The antibody in this study covers a patch of short helices and connecting loops on a bacterial methylated-DNA--[protein]-cysteine S-methyltransferase, a DNA repair protein. The patch mixes acidic and basic side chains with a few nonpolar ones.

Target: MQKPYSERPITSFQKRVAEAVKKIPRGETRTYQDVAEMIGQPFACRAVGNALNKNRNPNVPCHRVIRSDGSLGGYGMGGAEQKRRRLKEEGVDI

Starting antibody variable domains: VH: QVQLQETGGGLVQPGGSMKISCVTSGFTFSKSRMSWVRQSPGKGLEWVAEIYGYLSFGTTYYAPSVKGRFTVSRDDSQNMVYLQMNNLRAEDTGIYYCAQINRGHPGMEYWGQGTTVTVSS VL: DIVLTQTPLTLPVSPGQRATISCRASQSLYYDDLELLNWYQQKPGQPPKLLVHAASNLDSGVPARFSGSGSGTDFTLTIHPVEPEDFATYYCQQQFSYPYTFGGGTKLEIK

Backbone model:
């Protein structure tokens, strides 16, 4: 179990990514490209991934963001295995 | 076979309103990103507005020249994208194209034939 | 807004020769391994047709005599050899930031 380190400053970009990801309903997933589109920077997939990997706020459902090929990608709150477990708890078939 | 067709253009007075439409077929419309681009002899090609698919919650963006006056929308059940144009000005005159943007690479991949909007007193 | 300046405005060439069209951006269009500059062809009475995306990637079905190159602020569309059906107007377009913008066009004319 991992404690969040939410005291680090976050950028305007990181805030926009977090707010977009919060819109993803429980039991659904979106791709990094979907999130990049939500924030008006559709070519910023890597930057979205970097921002989500740095997230330690448990209220931002970063586990719901996956790669376009269906693979999980990174997860800053316990790695890919923890991401898979959280998605399974939400009914996502990974 | 991807097809796009704009309709609804015509003559309108300054300050008036008009709604133009684009019917689509041959691709999964509900996930597609769509743009409106206009063309006039004085200003050439000008990007106007854009709407994303449902996976991005239908997010919209507008050129500064039309923001607050134009509204882009979609009806995924009818495979239609719309442009509501209010408070029209002479500089809004032109041919209006709808275009489909590929998610895999930049560029406006497919274009309709255009519909002409003329704003004239 | 990002301004795209195309040169020349009009380019007279003979079929079989090389045509080179320049597009200069008012700022770099580079983002995360992409050069966010596209090229379109337009013939009278027709919509634009995508030729090149991301500076150098030929769109599907576009003949190999078209090529794009460049980076940062300076981009080039090359047609070699020019065929009769290539006489048209060519536009560059950036997708780096909203609002997306187009160049003013280069009209390729028979010499």
């Amino acid at each position: 179990m991992q404690k969040p380190y939410s005291e680090r400053p976050i950028t305007s970009f990181q805030k926009r990514v977090a707010e977009a990801v919060k819109k993803i309903p429980r039991g659904e997933t979106r791709t990094y490209q979907d999130v990049a589109e939500m924030i008006g920077q559709p070519f910023a997939c890597r930057a979205v991934g970097n921002a989500l990997n740095k997230n330690r706020n448990p209220n931002v459902p970063c586990h719901r963001v996956i790669r376009s090929d269906g693979s999980l990608g990174g997860y800053g709150m316990g790695g890919a295995e923890q991401k898979r477990r959280r998605l399974k708890e939400e009914g996502v078939d990974i | 076979q991807v097809q796009l067709q704009e309709t609804g253009g015509g003559l309108v007075q300054p300050g008036g309103s008009m709604k133009i439409s684009c019917v689509t077929s041959g691709f999964t419309f509900s996930k597609s990103r769509m743009s409106w681009v206009r063309q006039s002899p004085g200003k050439g090609l000008e990007w106007v507005a854009e709407i994303y698919g449902y996976l991005s919650f239908g997010t919209t963006y507008y050129a500064p020249s039309v923001k607050g006056r134009f509204t882009v929308s979609r009806d995924d059940s009818q495979n239609m994208v719309y442009l509501q144009m209010n408070n029209l000005r002479a500089e809004d005159t032109g041919i209006y194209y709808c275009a489909q943007i590929n998610r895999g690479h930049p560029g406006m991949e497919y274009w309709g034939q255009g519909t002409t909007v003329t704003v004239s007193s | 807004d990002i301004v795209l300046t195309q040169t020349p405005l009009t380019l007279p060439v003979s079929p079989g020769q090389r045509a080179t069209i320049s597009c200069r951006a008012s700022q770099s269009l580079y983002y995360d391994d992409l050069e966010l500059l596209n090229w379109y062809q337009q013939k009278p009475g027709q919509p634009p047709k995508l030729l090149v995306h991301a500076a150098s990637n030929l769109d599907s079905g576009v003949p190999a005599r078209f090529s794009g190159s460049g980076s940062g602020t300076d981009f080039t569309l090359t047609i070699h050899p020019v065929e009769p059906e290539d006489f048209a107007t060519y536009y560059c377009q950036q997708q780096f930031s909203y609002p997306y913008t187009f160049g003013g066009g280069t009209k390729l004319e028979i010499k």

All structures here are computed, and every reported effect on binding comes from a calculated interface score, not an experiment. Antibody residues carry H: for the heavy chain or L: for the light, numbered sequentially along each; residues without a prefix belong to the target. Each round tests substitutions on the template, the best design so far.

## Round 1: H:103 and L:98

H:Arg103 forms salt bridges with Asp34 and Glu37 and contacts Gln33, while L:Tyr98 rests on Gly40. What happens with phenylalanine in place of H:Arg103 and leucine in place of L:Tyr98?

Result: The variant ranks far lower, and no reliable binding pose emerges. Phenylalanine cannot pair with the two acids, a plausible cost, though the leucine may share the blame.

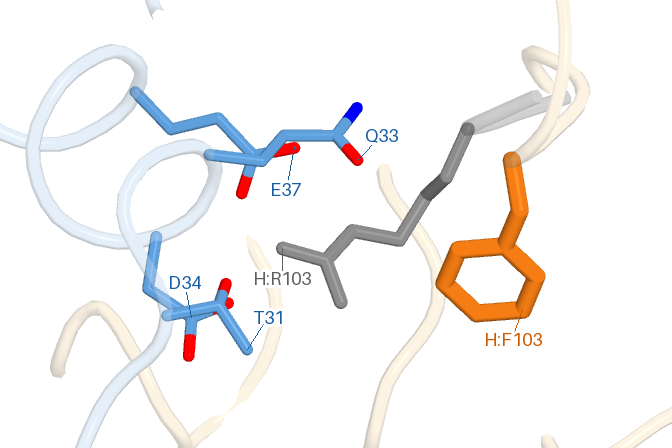
Phenylalanine in place of H:Arg103, overlaid on the template's pose near Gln33, Asp34 and Glu37, with the old side chain gray, the new orange and the target blue. Here and below, any dashes link polar atoms that lie close in one sampled model; some don't hold up in repeat predictions, and the text doesn't count them.

## Round 2: H:54, H:55 and H:106

H:Tyr54 grazes Arg30, H:Leu55 packs against it and makes a backbone hydrogen bond, and H:Pro106 meets Phe43. How do glutamate in place of H:Tyr54, serine in place of H:Leu55 and tyrosine in place of H:Pro106 fare?

Result: Predicted affinity is higher, and this becomes the template. H:Ser55 keeps the backbone bond and touches Asp34, H:Phe57 gains contact with Arg30, and H:Tyr106 lies against Phe43. H:Glu54 has no lasting partner. Aromatic packing and a small polar residue beside Asp34 may both help.

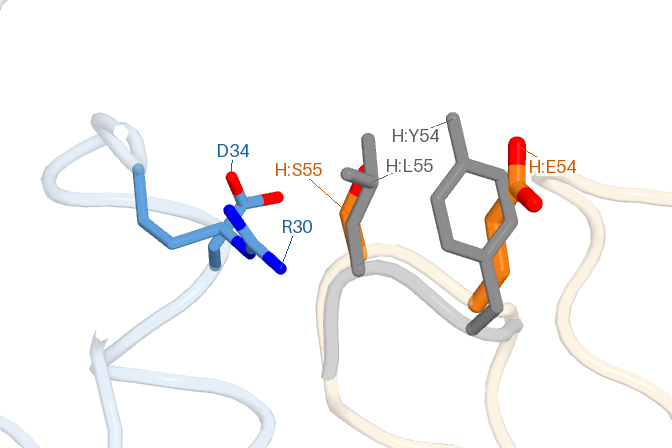
Serine in place of H:Leu55 and glutamate in place of H:Tyr54, with Arg30 and Asp34.

## Round 3: H:56, H:106 and L:31

H:Ser56 hydrogen-bonds to Glu37 and the Asp34 backbone, H:Tyr106 touches Phe43, and L:Tyr31 covers Phe43 and Ala44. What comes of tyrosine in place of H:Ser56, with arginine in place of both H:Tyr106 and L:Tyr31?

Result: The combination is far inferior by the score and cannot be placed with confidence. Tyrosine may be too big for the serine's spot, and Phe43 loses two aromatic partners.

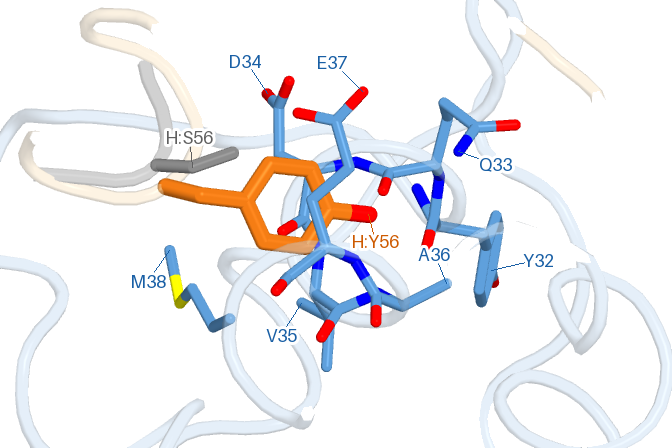
Tyrosine in place of H:Ser56, overlaid on the template's pose near Asp34, Glu37 and Met38.

## Round 4: H:57 and L:98

H:Phe57 lies against Lys23, Arg30 and Met38, and L:Tyr98 against Gly40. What does tyrosine in place of H:Phe57 do alongside aspartate in place of L:Tyr98?

Result: The pair is predicted to diminish binding greatly. The antibody adopts a different pose: H:Tyr57 retains only Lys23, while L:Asp98 bonds to Ser12 and forms salt bridges with Lys15 and Arg16. These apparently cannot make up for the original fit.

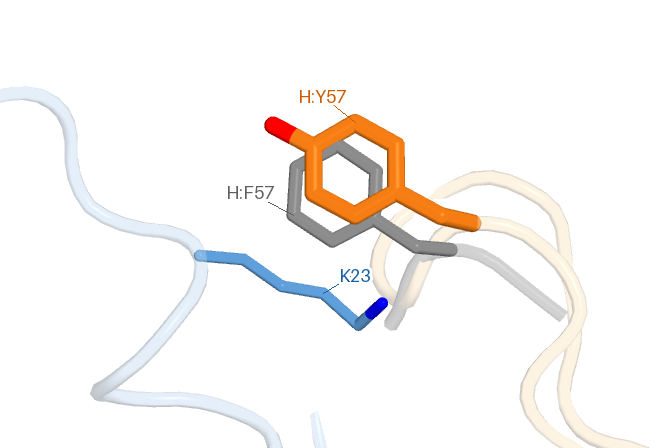
Tyrosine in place of H:Phe57 near Lys23, with the template overlaid on the variant's pose.

## Round 5: H:56 and L:98

H:Ser56 bonds to Asp34 and Glu37, and L:Tyr98 covers Gly40. What follows from threonine in place of H:Ser56 and arginine in place of L:Tyr98?

Result: This design ranks lower. H:Thr56 touches Asp34, Glu37 and Met38 but makes neither hydrogen bond, while L:Arg98 bonds to the Gly40 backbone. H:Phe57 loses Arg30, and H:Tyr61 loses its bond to the Met38 backbone. Even one extra methyl group may unsettle this loop.

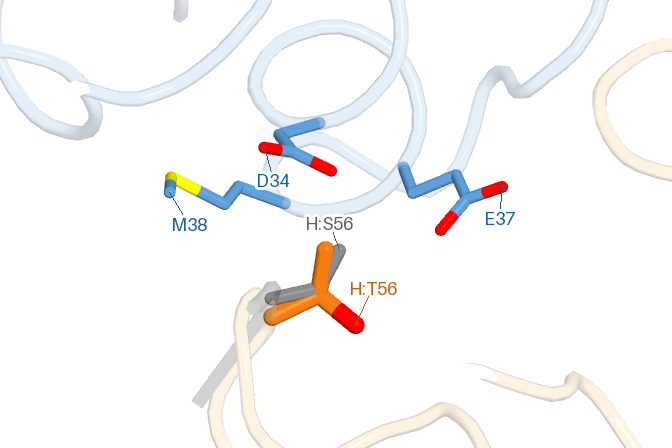
Threonine in place of H:Ser56, with Asp34, Glu37 and Met38.

## Round 6: H:56, H:59 and H:104

Beyond H:Ser56 and its two hydrogen bonds, H:Thr59 brushes Met38 and H:Gly104 has no regular partner. How does the antibody respond to arginine in place of H:Ser56, asparagine in place of H:Thr59 and lysine in place of H:Gly104?

Result: Predicted affinity is much lower, and the pose is uncertain. Positive charge might seem to suit the nearby acids, but long side chains may not fit where serine and glycine sit.

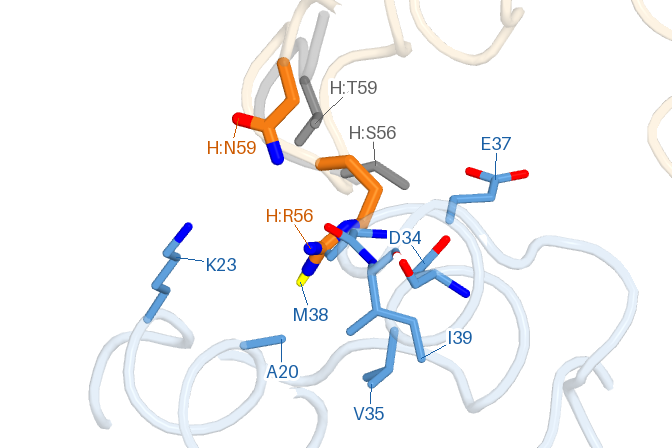
Arginine in place of H:Ser56 and asparagine in place of H:Thr59, overlaid on the template's pose near Asp34, Glu37 and Met38.

## Round 7: H:55, H:106 and L:36

H:Ser55 contacts Arg30 and Asp34, while H:Tyr106 and L:Leu36 flank Phe43. What is the effect of glutamate in place of H:Ser55, arginine in place of H:Tyr106 and alanine in place of L:Leu36?

Result: By the score, the variant is far inferior. H:Glu55 keeps the backbone bond but brings negative charge close to Asp34. H:Arg106 bonds to Gln33 and the Pro42 backbone, and both it and L:Ala36 still touch Phe43. Repulsion and thinner nonpolar cover probably outweigh the new bonds.

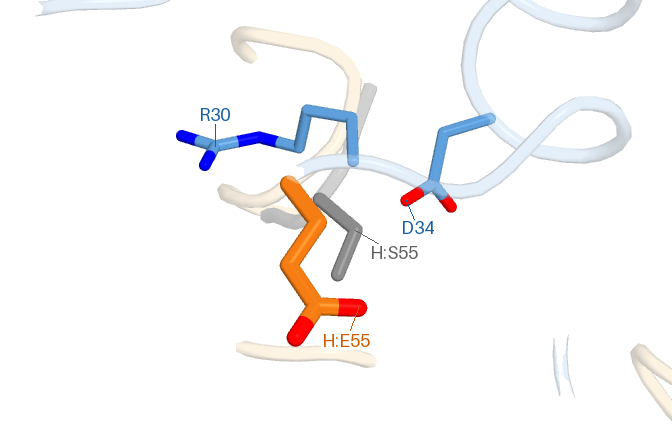
Glutamate in place of H:Ser55, with Arg30 and Asp34.

## Round 8: H:33, H:57 and L:33

H:Arg33 skims Pro42, H:Phe57 contacts Lys23, Arg30 and Met38, and L:Asp33 forms a salt bridge with Arg46. What about tryptophan in place of both H:Arg33 and L:Asp33, with glutamine in place of H:Phe57?

Result: The design ranks much lower and yields no dependable pose. Losing a ring, losing a charge partner and adding bulk could each contribute.

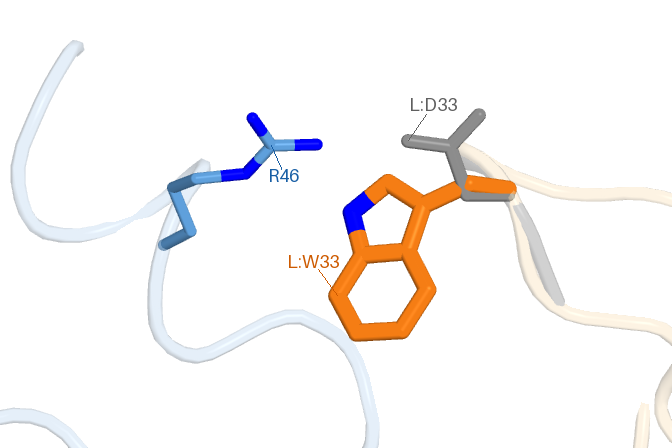
Tryptophan in place of L:Asp33, overlaid on the template's pose near Arg46.

## Round 9: H:55 and L:36

H:Ser55 sits by Arg30 and Asp34, and L:Leu36 by Phe43. Where do arginine in place of H:Ser55 and valine in place of L:Leu36 lead?

Result: Predicted affinity is essentially unchanged, so the template stays. H:Arg55 gains a salt bridge with Asp34 and a bond to the Thr29 backbone, but approaches the like-charged Arg30. L:Val36 hardly reaches Phe43. Gains and losses seem to cancel.

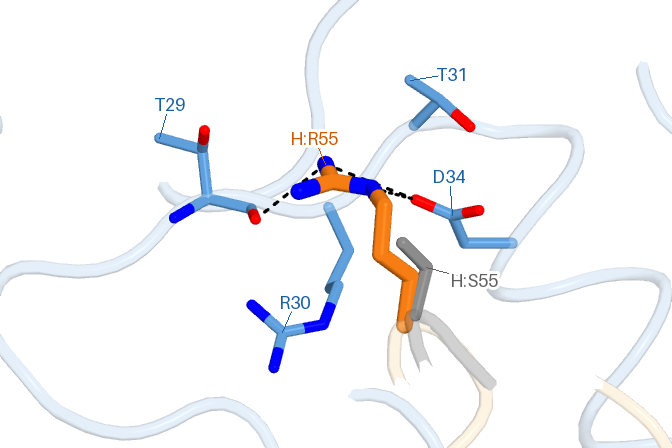
Arginine in place of H:Ser55, with Thr29, Arg30 and Asp34.

## Round 10: H:52, H:103 and L:36

H:Tyr52 leans on Glu37, H:Arg103 pairs with Asp34 and Glu37, and L:Leu36 touches Phe43. How do methionine in place of H:Tyr52, phenylalanine in place of H:Arg103 and valine in place of L:Leu36 compare?

Result: Together they are predicted to diminish binding. H:Met52 still meets Glu37, but H:Phe103 and L:Val36 make no stable contact. Since the valine also appears in the neutral round 9, the missing salt bridges are the likelier cause.

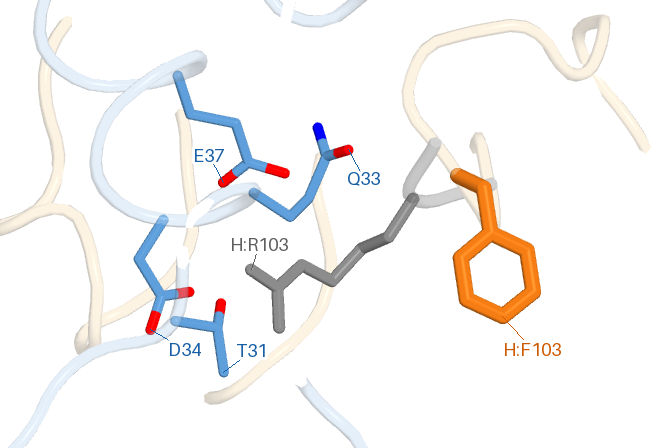
Phenylalanine in place of H:Arg103, with Gln33, Asp34 and Glu37.

## Round 11: H:57 and H:106

H:Phe57 spans Lys23, Arg30 and Met38, and H:Tyr106 meets Phe43. What happens with isoleucine in place of H:Phe57 and asparagine in place of H:Tyr106?

Result: Predicted affinity is far lower. H:Ile57 touches only Met38, H:Asn106 meets Pro42 instead of Phe43, and H:Ser56 loses its bond to Asp34. The smaller side chains seem unable to cover what the rings do.

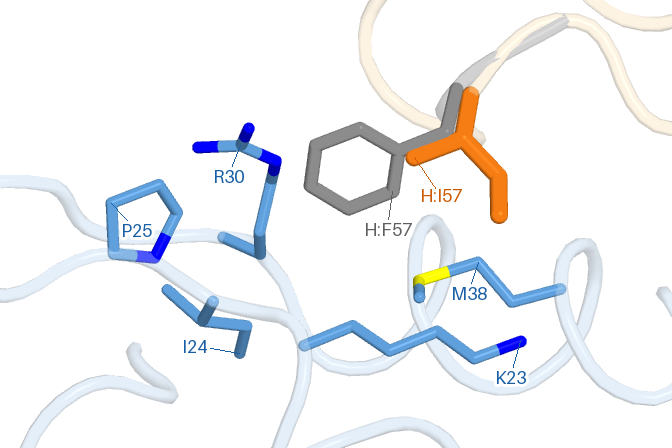
Isoleucine in place of H:Phe57, with Lys23, Arg30 and Met38.

## Round 12: L:32 and L:36

L:Asp32 forms a salt bridge with Arg46, and L:Leu36 adjoins Phe43. What comes of methionine in place of L:Asp32 and phenylalanine in place of L:Leu36?

Result: This variant ranks far below the template. Both new residues touch the same partners, but methionine cannot balance Arg46's charge. That loss is a likely cause, although the larger L:Phe36 may also fit poorly.

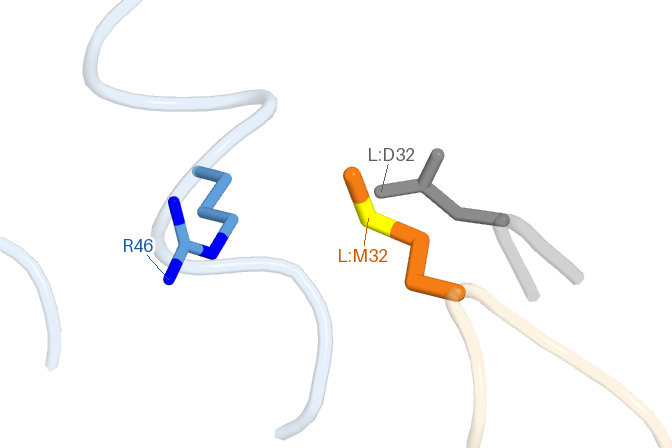
Methionine in place of L:Asp32, with Arg46.

## Round 13: L:95 and L:97

L:Gln95 just brushes Phe43, and L:Ser97 has no consistent target contact. What do proline in place of L:Gln95 and glutamine in place of L:Ser97 do?

Result: The pair is predicted to boost binding and is carried forward. Neither residue gains a contact, but L:Phe96 between them now packs against Phe43. A change in loop shape may be responsible.

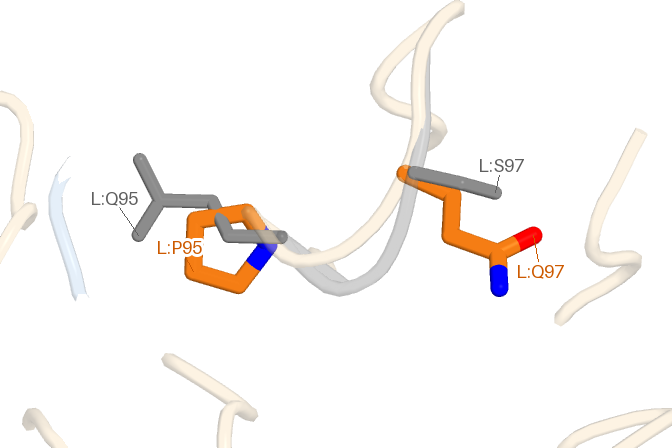
Proline in place of L:Gln95 and glutamine in place of L:Ser97.

## Round 14: H:56, L:36 and L:96

H:Ser56 bonds to Asp34 and Glu37, while L:Leu36 and L:Phe96 contact Phe43. How do proline in place of H:Ser56, phenylalanine in place of L:Leu36 and valine in place of L:Phe96 fare?

Result: They are far inferior by the score, with no trustworthy pose. Proline has neither a hydroxyl nor a backbone NH to donate hydrogen bonds, and the packing around Phe43 may suffer too.

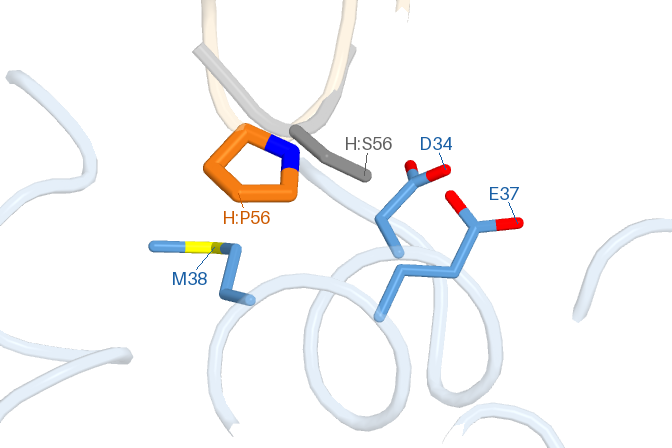
Proline in place of H:Ser56, overlaid on the template's pose near Asp34, Glu37 and Met38.

## Round 15: H:33 and H:58

H:Arg33 grazes Pro42, and H:Gly58 has no steady partner. What follows from proline in place of H:Arg33 and tyrosine in place of H:Gly58?

Result: The design ranks higher and becomes the template. H:Pro33 only skims Glu37, and H:Tyr58 makes no lasting contact. Elsewhere, H:Ser55 bonds to Asp34, H:Tyr106 bonds to Gln33 and H:Thr59 packs against Met38, though L:Phe96 leaves Phe43. The benefit appears indirect, perhaps through repositioned loops.

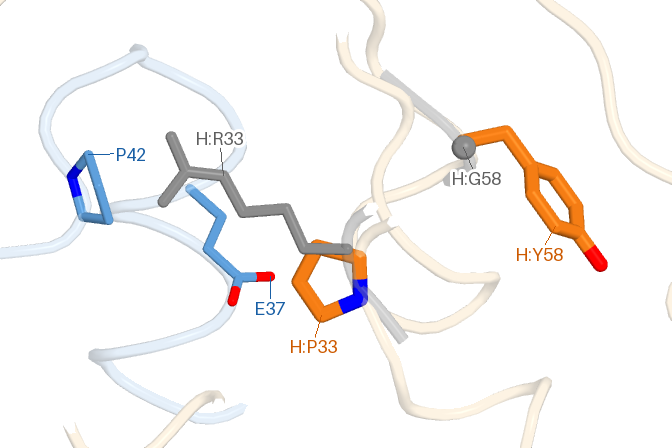
Proline in place of H:Arg33 and tyrosine in place of H:Gly58, with Glu37 and Pro42.

## What the target wants

The best design combines the substitutions of rounds 2, 13 and 15. It ranks far above the start, with a confidently predicted interface.

Final design: VH: QVQLQETGGGLVQPGGSMKISCVTSGFTFSKSPMSWVRQSPGKGLEWVAEIYGESSFYTTYYAPSVKGRFTVSRDDSQNMVYLQMNNLRAEDTGIYYCAQINRGHYGMEYWGQGTTVTVSS VL: DIVLTQTPLTLPVSPGQRATISCRASQSLYYDDLELLNWYQQKPGQPPKLLVHAASNLDSGVPARFSGSGSGTDFTLTIHPVEPEDFATYYCQQPFQYPYTFGGGTKLEIK

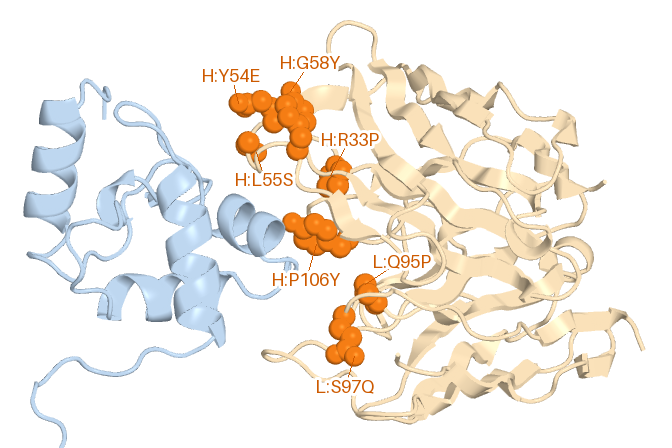
The final complex, with the target pale blue, the antibody pale orange and side chains that differ from the start as orange spheres.

No substitution is tested alone, so these preferences are inferences. Along the helix bearing Asp34 and Glu37, the predictions favor a positive H:Arg103 and small hydrogen-bonding serines at H:55 and H:56. H:Tyr52 rests on Glu37, and H:Tyr61 bonds to the backbone at Glu37, Met38 and Gly40.

They also favor aromatic cover: H:Phe57 across Lys23, Ile24, Pro25, Arg30 and Met38, L:Tyr98 over Gly40, and H:Tyr106 and L:Tyr31 around Phe43, supported by L:Leu34 and L:Leu36. Arg46 is best met by an acid such as L:Asp32. Prolines at H:33 and L:95 accompany gains that may come from loop shape.

The predictions argue against enlarging H:Ser56, putting an acid at H:55 beside Asp34, removing the charges that face Asp34, Glu37 and Arg46, or trading the rings at H:57, H:106 and L:98 for nonaromatic side chains.